# Reshaping a minibinder for an ASCH domain-containing protein

Our target is an ASCH domain-containing protein from Alphaproteobacteria.

Target sequence: MTVPPAATPCRALSIKQPWAHHIVCGRKDVENRSWNTAYRGTLLVHAARSTAEDPDLIRRLDLPLGGIVGAVDVVECVTDHPSPWFFGPIGWVLANPRPLPFTLCRGRLGLFTPDLTARQWETIAVALTAGAGAS

Starting minibinder: MKKEKRIKATLPNSQGELLPFEMSEEQFKRNLERMREEVAEDPEDKSLRKFLESLEAQFAEHLAKQ

Here is the predicted structure of the unmutated complex.
């Protein structure tokens, strides 16, 4: 018997498209950062507002911007990893990617707790619980 | 030739921060091969191709310095 996810607010990381899309779809399993974290477990993937990385792809796939688009689990932070997405110096190893209902919210630098309403958190918590045991 | 085994490069992360890194030449080659497979699976995804091109350019620059 574990505490339901709705009772524990999740942290988020802001990521530009199309990389947020690649993370949520499971293609990109490492995020490279200059800093380590002790944070583990559910990480909300926040799609940043910028379109500069690949405006054509963002437009063609109608990739969402400026909000939460999915979640992963932060498994480990490493300085070496076999993934083709790892280059370092610190790799955040990501697992269990899953889409979430798009939730508009402001992003921030670093790990942050999204400023969401109670109803928005309930929607996210339900989606995380439904996906946690699925595939 | 020690430097043949290591590559030093710089790539932007998913926030656009330029991150210098170092890895073995063998791992970089494996990353190239695996990214080529990703592109082959989804050839219409221009972002994967652009990422692969940046990796290939850095490897070519590394070889030119040898």
């Amino acid at each position: 018997m574990t505490v339901p996810p709705a009772a524990t607010p999740c942290r988020a990381l802001s990521i530009k498209q199309p990389w947020a899309h690649h993370i949520v779809c499971g293609r990109k399993d490492v995020e490279n950062r200059s800093w380590n974290t002790a944070y583990r477990g559910t990480l909300l993937v926040h799609a940043a507002r910028s379109t500069a990385e690949d405006p054509d792809l963002i437009r063609r796939l109608d990739l969402p911007l400026g909000g939460i688009v999915g979640a992963v689990d932060v498994v480990e932070c490493v300085t070496d990893h076999p993934s083709p997405w790892f280059f370092g110096p610190i790799g955040w190893v990501l697992a269990n990617p899953r889409p979430l209902p798009f939730t508009l919210c402001r992003g921030r630098l670093g790990l942050f707790t999204p400023d969401l309403t109670a109803r928005q958190w309930e929607t996210i918590a339900v989606a995380l619980t439904a996906g946690a045991g699925a595939s | 030739m020690k430097k043949e085994k290591r590559i030093k490069a710089t790539l932007p992360n998913s926030q656009g921060e330029l991150l210098p890194f170092e890895m073995s030449e063998e791992q970089f080659k494996r990353n190239l091969e695996r990214m080529r497979e990703e592109v082959a699976e989804d050839p219409e995804d221009k972002s994967l191709r652009k990422f692969l091109e940046s990796l290939e350019a850095q490897f070519a620059e590394h070889l030119a310095k040898q």

Every structure here is computed, and every verdict on binding is a prediction from a modeled interface, not a measurement.

## Round 1: asparagine 31 to leucine

We begin in the binder's first helix, where Asn31 rests against the target's Pro84 and hydrogen-bonds to the backbone of Phe86.

With leucine, predicted binding is far weaker, so the starting design remains the running best. Leucine still meets Pro84, but its side chain cannot form a hydrogen bond. That probably leaves a target backbone group covered and without a partner.

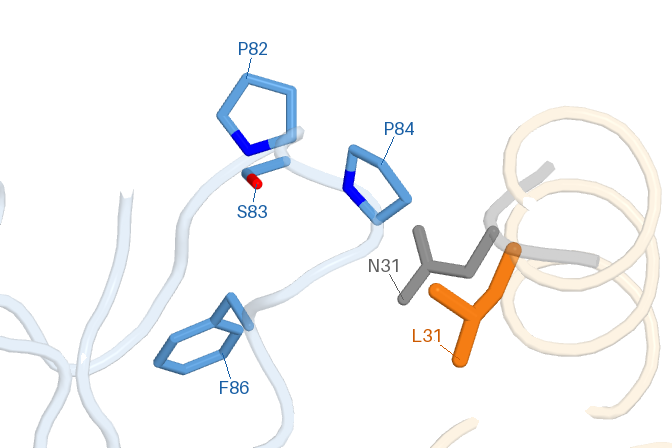
Asparagine 31 to leucine beside the target's Pro84 and Phe86, with the old side chain gray, the new one orange and target residues blue, as in all the close-ups. The close-ups each come from a single predicted structure, whose polar contacts are dashed; some don't hold up in repeat predictions, and the text doesn't count them.

## Round 2: serine 14 to alanine, leucine 19 to alanine

The binder's Ser14, in a loop, pairs backbone to backbone with the target's Lys16, touches Trp19 and hydrogen-bonds to Glu31. Leu19, on the binder's second strand, lies across target residues Asn32, Arg33, Ser34, Phe87 and Pro89.

The pair scores below the running best. Ala14 keeps the backbone pairing but has no hydroxyl to offer, while Ala19 reaches only Pro89. Lost packing is a plausible cause, though we cannot separate the mutations.

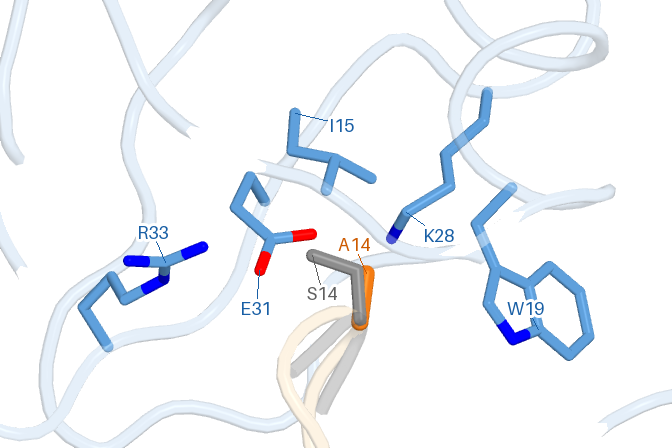
Serine 14 to alanine, with the target's Trp19 and Glu31.

## Round 3: glutamate 41 to leucine, aspartate 42 to asparagine

Glu41 ends the binder's first helix and has no lasting target contact. Next door, Asp42 forms a salt bridge with the target's Arg27.

Predicted binding is essentially unchanged, and we keep neither mutation. Leu41 finds no partner either, and Asn42 hydrogen-bonds to Arg27, which suggests that this contact need not be charged.

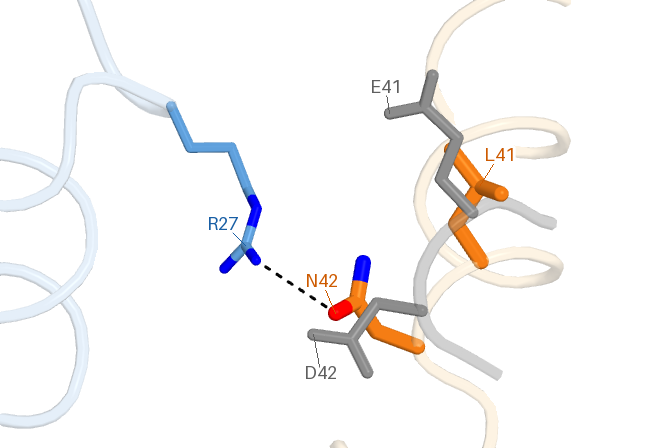
Glutamate 41 to leucine and aspartate 42 to asparagine, with the target's Arg27.

## Round 4: serine 14 to glutamine

Now the binder's Ser14 changes alone. Recall its partners on the target: Lys16, Trp19 and Glu31.

The result is a large predicted loss. Glutamine touches Trp19 and Lys28, but the hydrogen bonds to Lys16 and Glu31 are gone. When a side-chain change breaks a backbone pairing, we suspect crowding: the longer residue probably pushes the loop out of its seat.

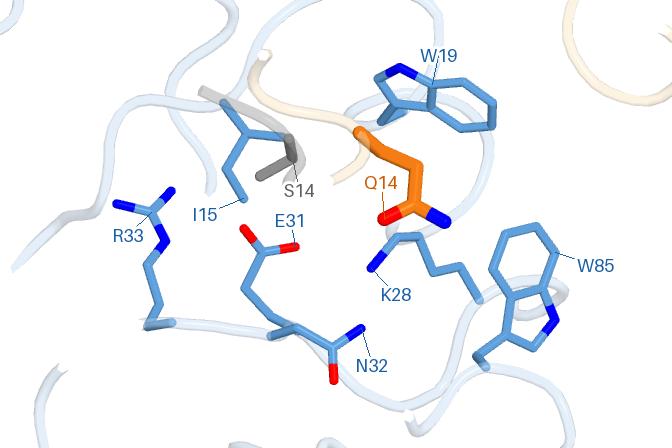
Serine 14 to glutamine among the target's Trp19, Lys28 and Glu31.

## Round 5: leucine 11 to lysine, phenylalanine 51 to leucine

Leu11, on the binder's first strand, leans on the target's Phe87. Phe51, in the binder's second helix, sits against the target's Trp85.

This combination is expected to reduce affinity sharply. Lys11 still reaches Phe87, but brings a charge to a greasy patch, and Leu51 only grazes the target's Trp19. Either change could weaken the hydrophobic center of the interface.

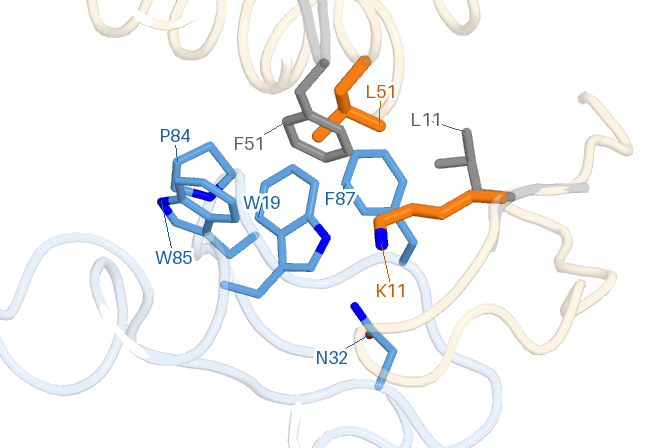
Leucine 11 to lysine and phenylalanine 51 to leucine, near the target's Trp19, Trp85 and Phe87.

## Round 6: leucine 11 to isoleucine, aspartate 45 to asparagine

Again we start from the binder's Leu11, against the target's Phe87. Asp45, in the loop between the binder's helices, only brushes the target's His22, Arg27 and Leu57.

Here we get a predicted gain, and both mutations enter the running best. Ile11 stays on Phe87, and the binder's Phe28 and Asn31 now join it there. Asn45 hydrogen-bonds to His22 and settles against Leu57. Closer packing around Phe87 may help, as may removing a charge beside Leu57, but we cannot divide the credit.

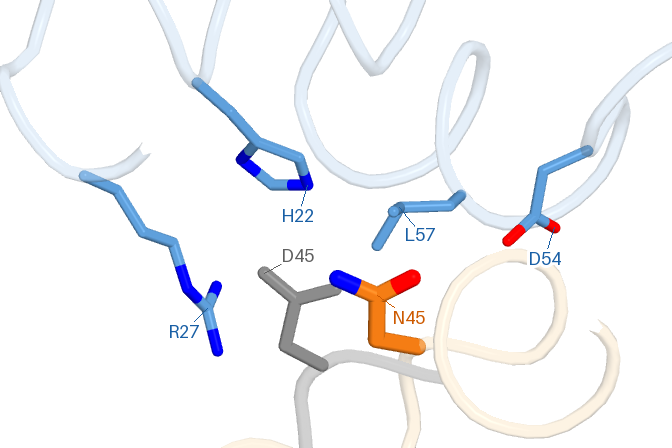
Aspartate 45 to asparagine, with the target's His22, Arg27 and Leu57.

## Round 7: glutamate 38 to phenylalanine

Glu38, in the binder's first helix, makes a salt bridge with the target's Arg27.

Phenylalanine is expected to enhance affinity, and we carry it forward. The salt bridge is gone, and the ring lies against the target's Pro84 and Trp85 instead. Burying these nonpolar rings is probably worth more than an ion pair that must compete with water.

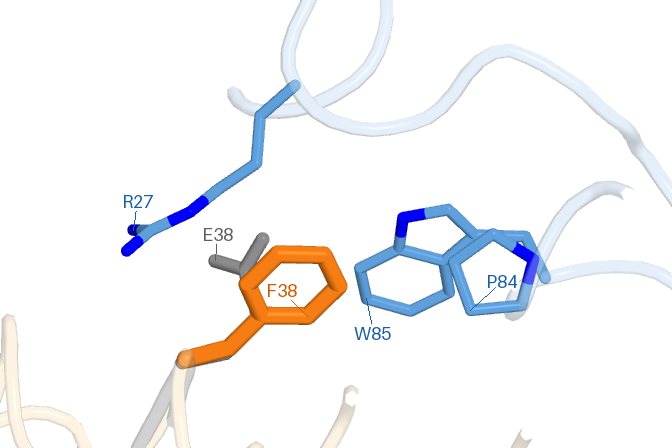
Glutamate 38 to phenylalanine, with the target's Arg27, Pro84 and Trp85.

## Round 8: proline 20 to leucine, methionine 35 to asparagine

Pro20, on the binder's second strand, just skims the target's Pro89. Met35, in its first helix, covers the target's Pro84 and Trp85.

The design scores about level with the running best, which stands. Leu20 remains peripheral, while Asn35 hydrogen-bonds to the backbone of Pro84. That bond may offset the lost methionine packing.

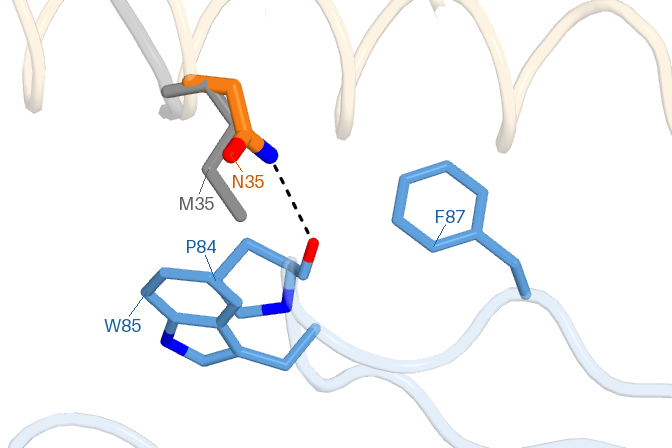
Methionine 35 to asparagine beside the target's Pro84 and Trp85.

## Round 9: phenylalanine 51 to histidine

In the running best, the binder's Phe51 now rests against the target's Phe87.

Predicted binding becomes much weaker. Histidine makes only glancing contact with the target's Trp19 and Phe87. Like leucine earlier, it is smaller than phenylalanine, and it is polar too, so this site seems to need a full-sized hydrophobic ring.

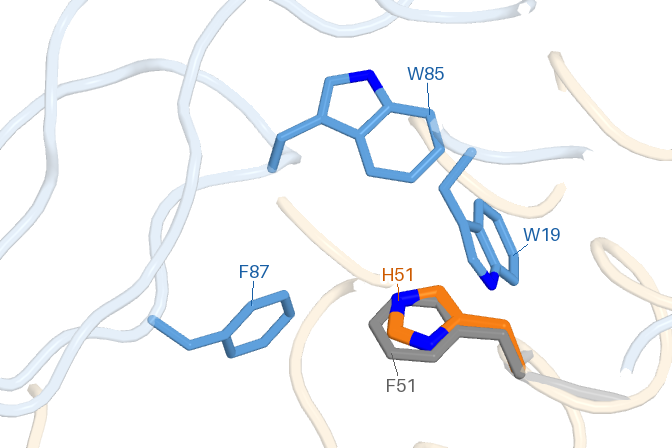
Phenylalanine 51 to histidine, with the target's Trp19, Trp85 and Phe87.

## Round 10: serine 47 to glutamine

Near the start of the binder's second helix, Ser47 nestles against the target's Pro18, Trp19 and Asp54. Both its backbone and its side chain hydrogen-bond to Asp54.

Glutamine scores below the running best. It keeps the backbone bond and moves its side-chain bond to the target's Glu53, while the binder's Phe28 loses contact with Phe87. Extra bulk here may shift how the binder sits.

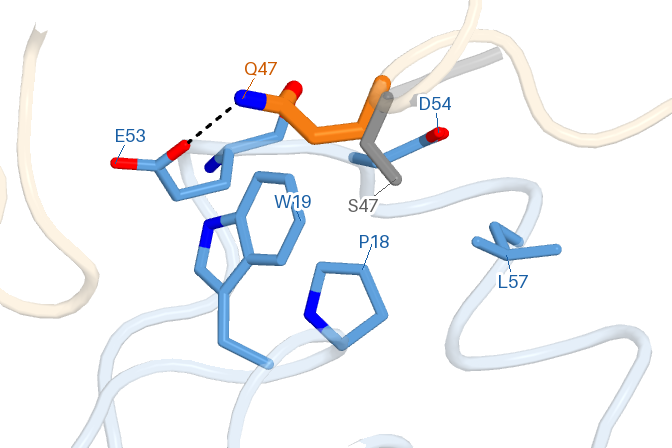
Serine 47 to glutamine among the target's Pro18, Trp19, Glu53 and Asp54.

## Round 11: phenylalanine 21 to valine, serine 47 to alanine

Phe21, on the binder's second strand, contacts the target's Phe87. Its Ser47 still holds the target's Asp54, beside Pro18 and Trp19.

Predicted binding is stronger, and both mutations join the running best. Val21 touches Gly88 as well as Phe87. Ala47 gives up the hydroxyl bond, keeps the backbone bond and adds contact with Glu53. Smaller side chains may let the surfaces close together, although neither mutation is tested alone.

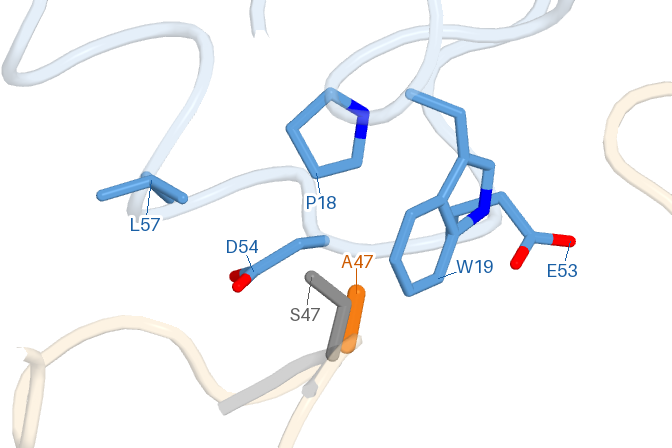
Serine 47 to alanine, with the target's Pro18, Trp19, Glu53 and Asp54.

## Round 12: asparagine 45 to glutamine

The binder's Asn45 hydrogen-bonds to the target's His22 and leans on Leu57.

Lengthening it makes no real difference to predicted binding, and asparagine stays. Gln45 only grazes the target's His22 and Asp54, but the binder's Asp42 gains a salt bridge with the target's Arg60. Either that compensates, or the His22 bond contributes little.

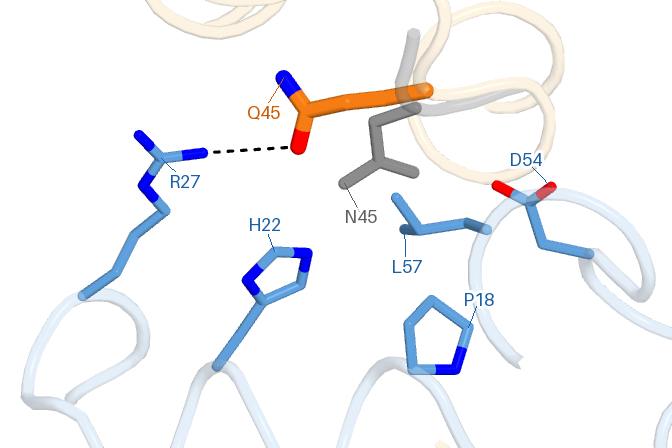
Asparagine 45 to glutamine near the target's His22, Asp54 and Leu57.

## Round 13: phenylalanine 28 to valine, arginine 34 to leucine

Both positions are in the binder's first helix. Phe28 meets the target's Phe87, and Arg34 lies along the target's Pro84.

This design falls far below the running best. Leu34 still touches Pro84, whereas Val28 no longer holds any target residue. A gap beside Phe87 is the natural suspect, but losing the arginine may also matter.

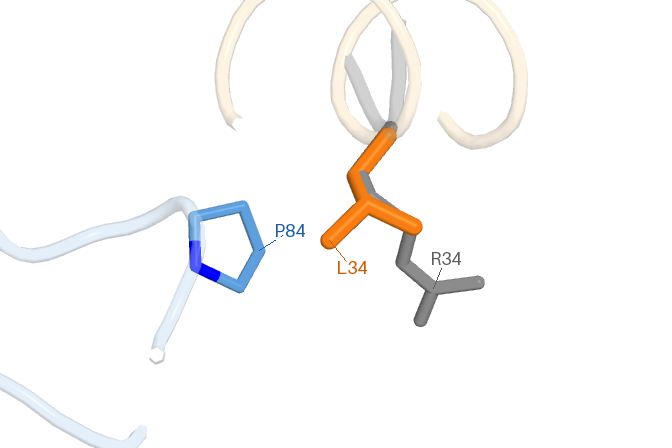
Arginine 34 to leucine beside the target's Pro84.

## Round 14: alanine 47 to arginine

The binder's Ala47 fits against the target's Pro18, Trp19, Glu53 and Asp54, with its backbone bonded to Asp54.

Arginine brings a predicted loss. It forms a salt bridge with Glu53 and a hydrogen bond to the backbone of the target's Gln17. But it loses Trp19 and the Asp54 bond, and puts its positive charge near the target's Lys16. As with glutamine, new polar contacts apparently cannot pay for a long side chain here.

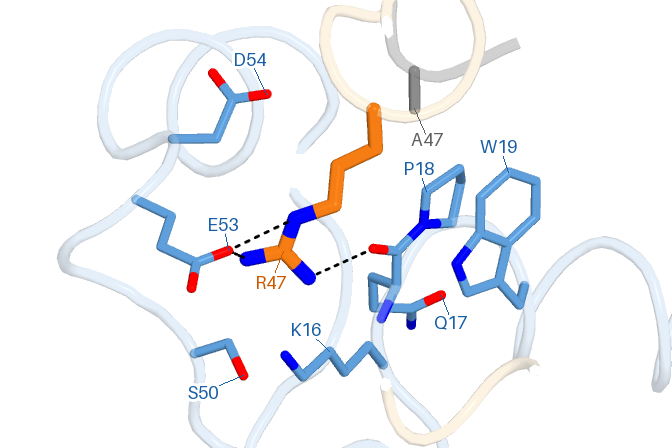
Alanine 47 to arginine, with the target's Lys16, Gln17, Glu53 and Asp54.

## Round 15: glutamine 15 to asparagine, glutamate 41 to glycine

The binder's Gln15, in a loop, lightly touches the target's Ser14, Ile15, Lys16, Glu31, Arg33 and Leu109. Its Glu41 still has no regular partner.

Predicted binding holds steady, so neither mutation is kept. Asn15 hydrogen-bonds to the target's Ser14 backbone and, through its own backbone, to Lys16, while Gly41 makes no stable contact. The new bonds may simply replace bonds to water.

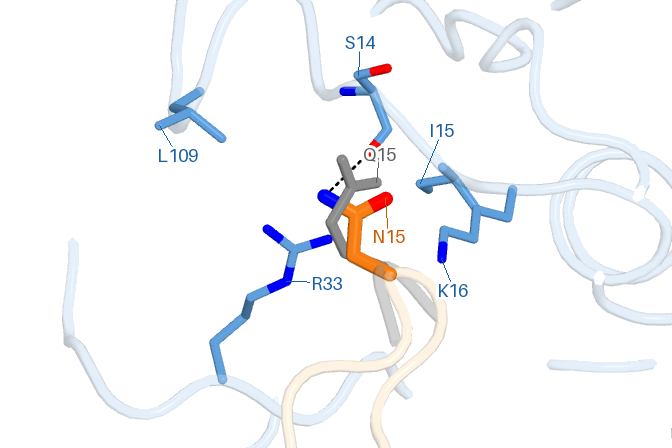
Glutamine 15 to asparagine, with the target's Ser14, Lys16 and Arg33.

## Round 16: serine 14 to aspartate, phenylalanine 28 to tyrosine

We return to the binder's Ser14, which contacts the target's Lys16, Trp19 and Glu31, and to its Phe28, against the target's Phe87.

We see neither a predicted gain nor a loss, and the running best stands. Tyr28 keeps a ring on Phe87. Asp14, shorter than glutamine, preserves the backbone pairing with Lys16. It forms a salt bridge with the target's Lys28 but sits near the negative Glu31, so attraction and repulsion may cancel.

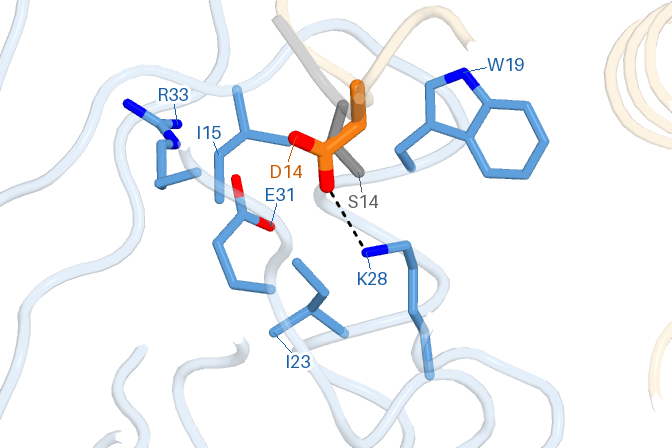
Serine 14 to aspartate, with the target's Trp19, Lys28 and Glu31.

## Round 17: methionine 23 to isoleucine, asparagine 45 to leucine

Met23, on the binder's second strand, touches the target's Phe87. The binder's Asn45 bonds to the target's His22 and contacts Leu57.

Together these are expected to reduce affinity, and we leave them behind. Ile23 reaches Phe86 as well as Phe87, and Leu45 lies against His22 and Leu57. The lost hydrogen bond is an incomplete explanation, since glutamine lost it too without a net penalty. The contacts do not settle the cause.

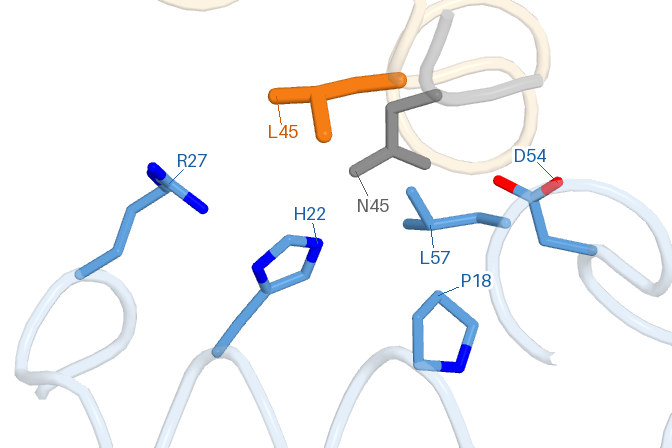
Asparagine 45 to leucine, with the target's His22 and Leu57.

## The resulting design

The best design overall comes from round 11, and it scores far above the start, with a confidently predicted interface. It carries leucine 11 to isoleucine, phenylalanine 21 to valine, glutamate 38 to phenylalanine, aspartate 45 to asparagine and serine 47 to alanine.

Final sequence: MKKEKRIKATIPNSQGELLPVEMSEEQFKRNLERMREFVAEDPENKALRKFLESLEAQFAEHLAKQ

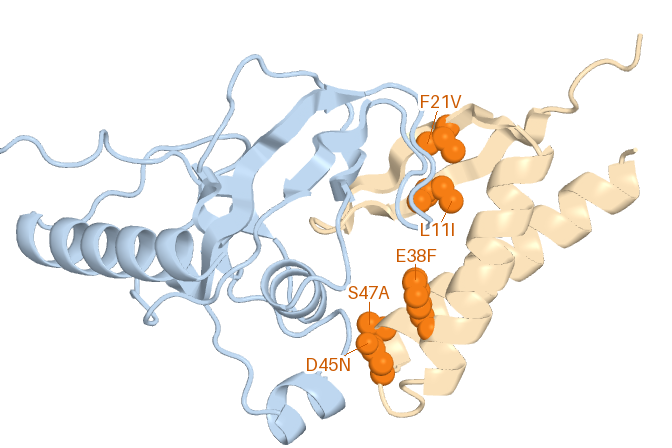
The final complex, with the target pale blue, the binder pale orange and the side chains that differ from the start as orange spheres.

## What this target wants

Above all, the predictions favor hydrophobic cover for the target's stretch from Pro84 to Phe87. Binder residues Ile11, Val21, Met23, Phe28, Phe51 and Leu55 surround Phe87, while Met35, Phe38 and Leu48 cover Trp85. Aromatic rings are favored at binder positions 28, 38 and 51, and at 38 a ring outscores a salt bridge.

They also favor polar anchors to the target's backbone, with the binder's Asn31 bonded to Phe86 and a short residue at binder position 14 paired with Lys16. Binder position 47 does best small, tucked against the target's Pro18, Trp19 and Asp54. More tentatively, position 45 suits a neutral amide and position 19 a leucine, while position 41 seems indifferent.

What the predictions discourage is a long side chain at binder position 14 or 47, a smaller or polar one at 51, and a purely hydrophobic one at 31. An added hydrogen bond or salt bridge is not enough for a predicted gain if it disturbs the fit around it.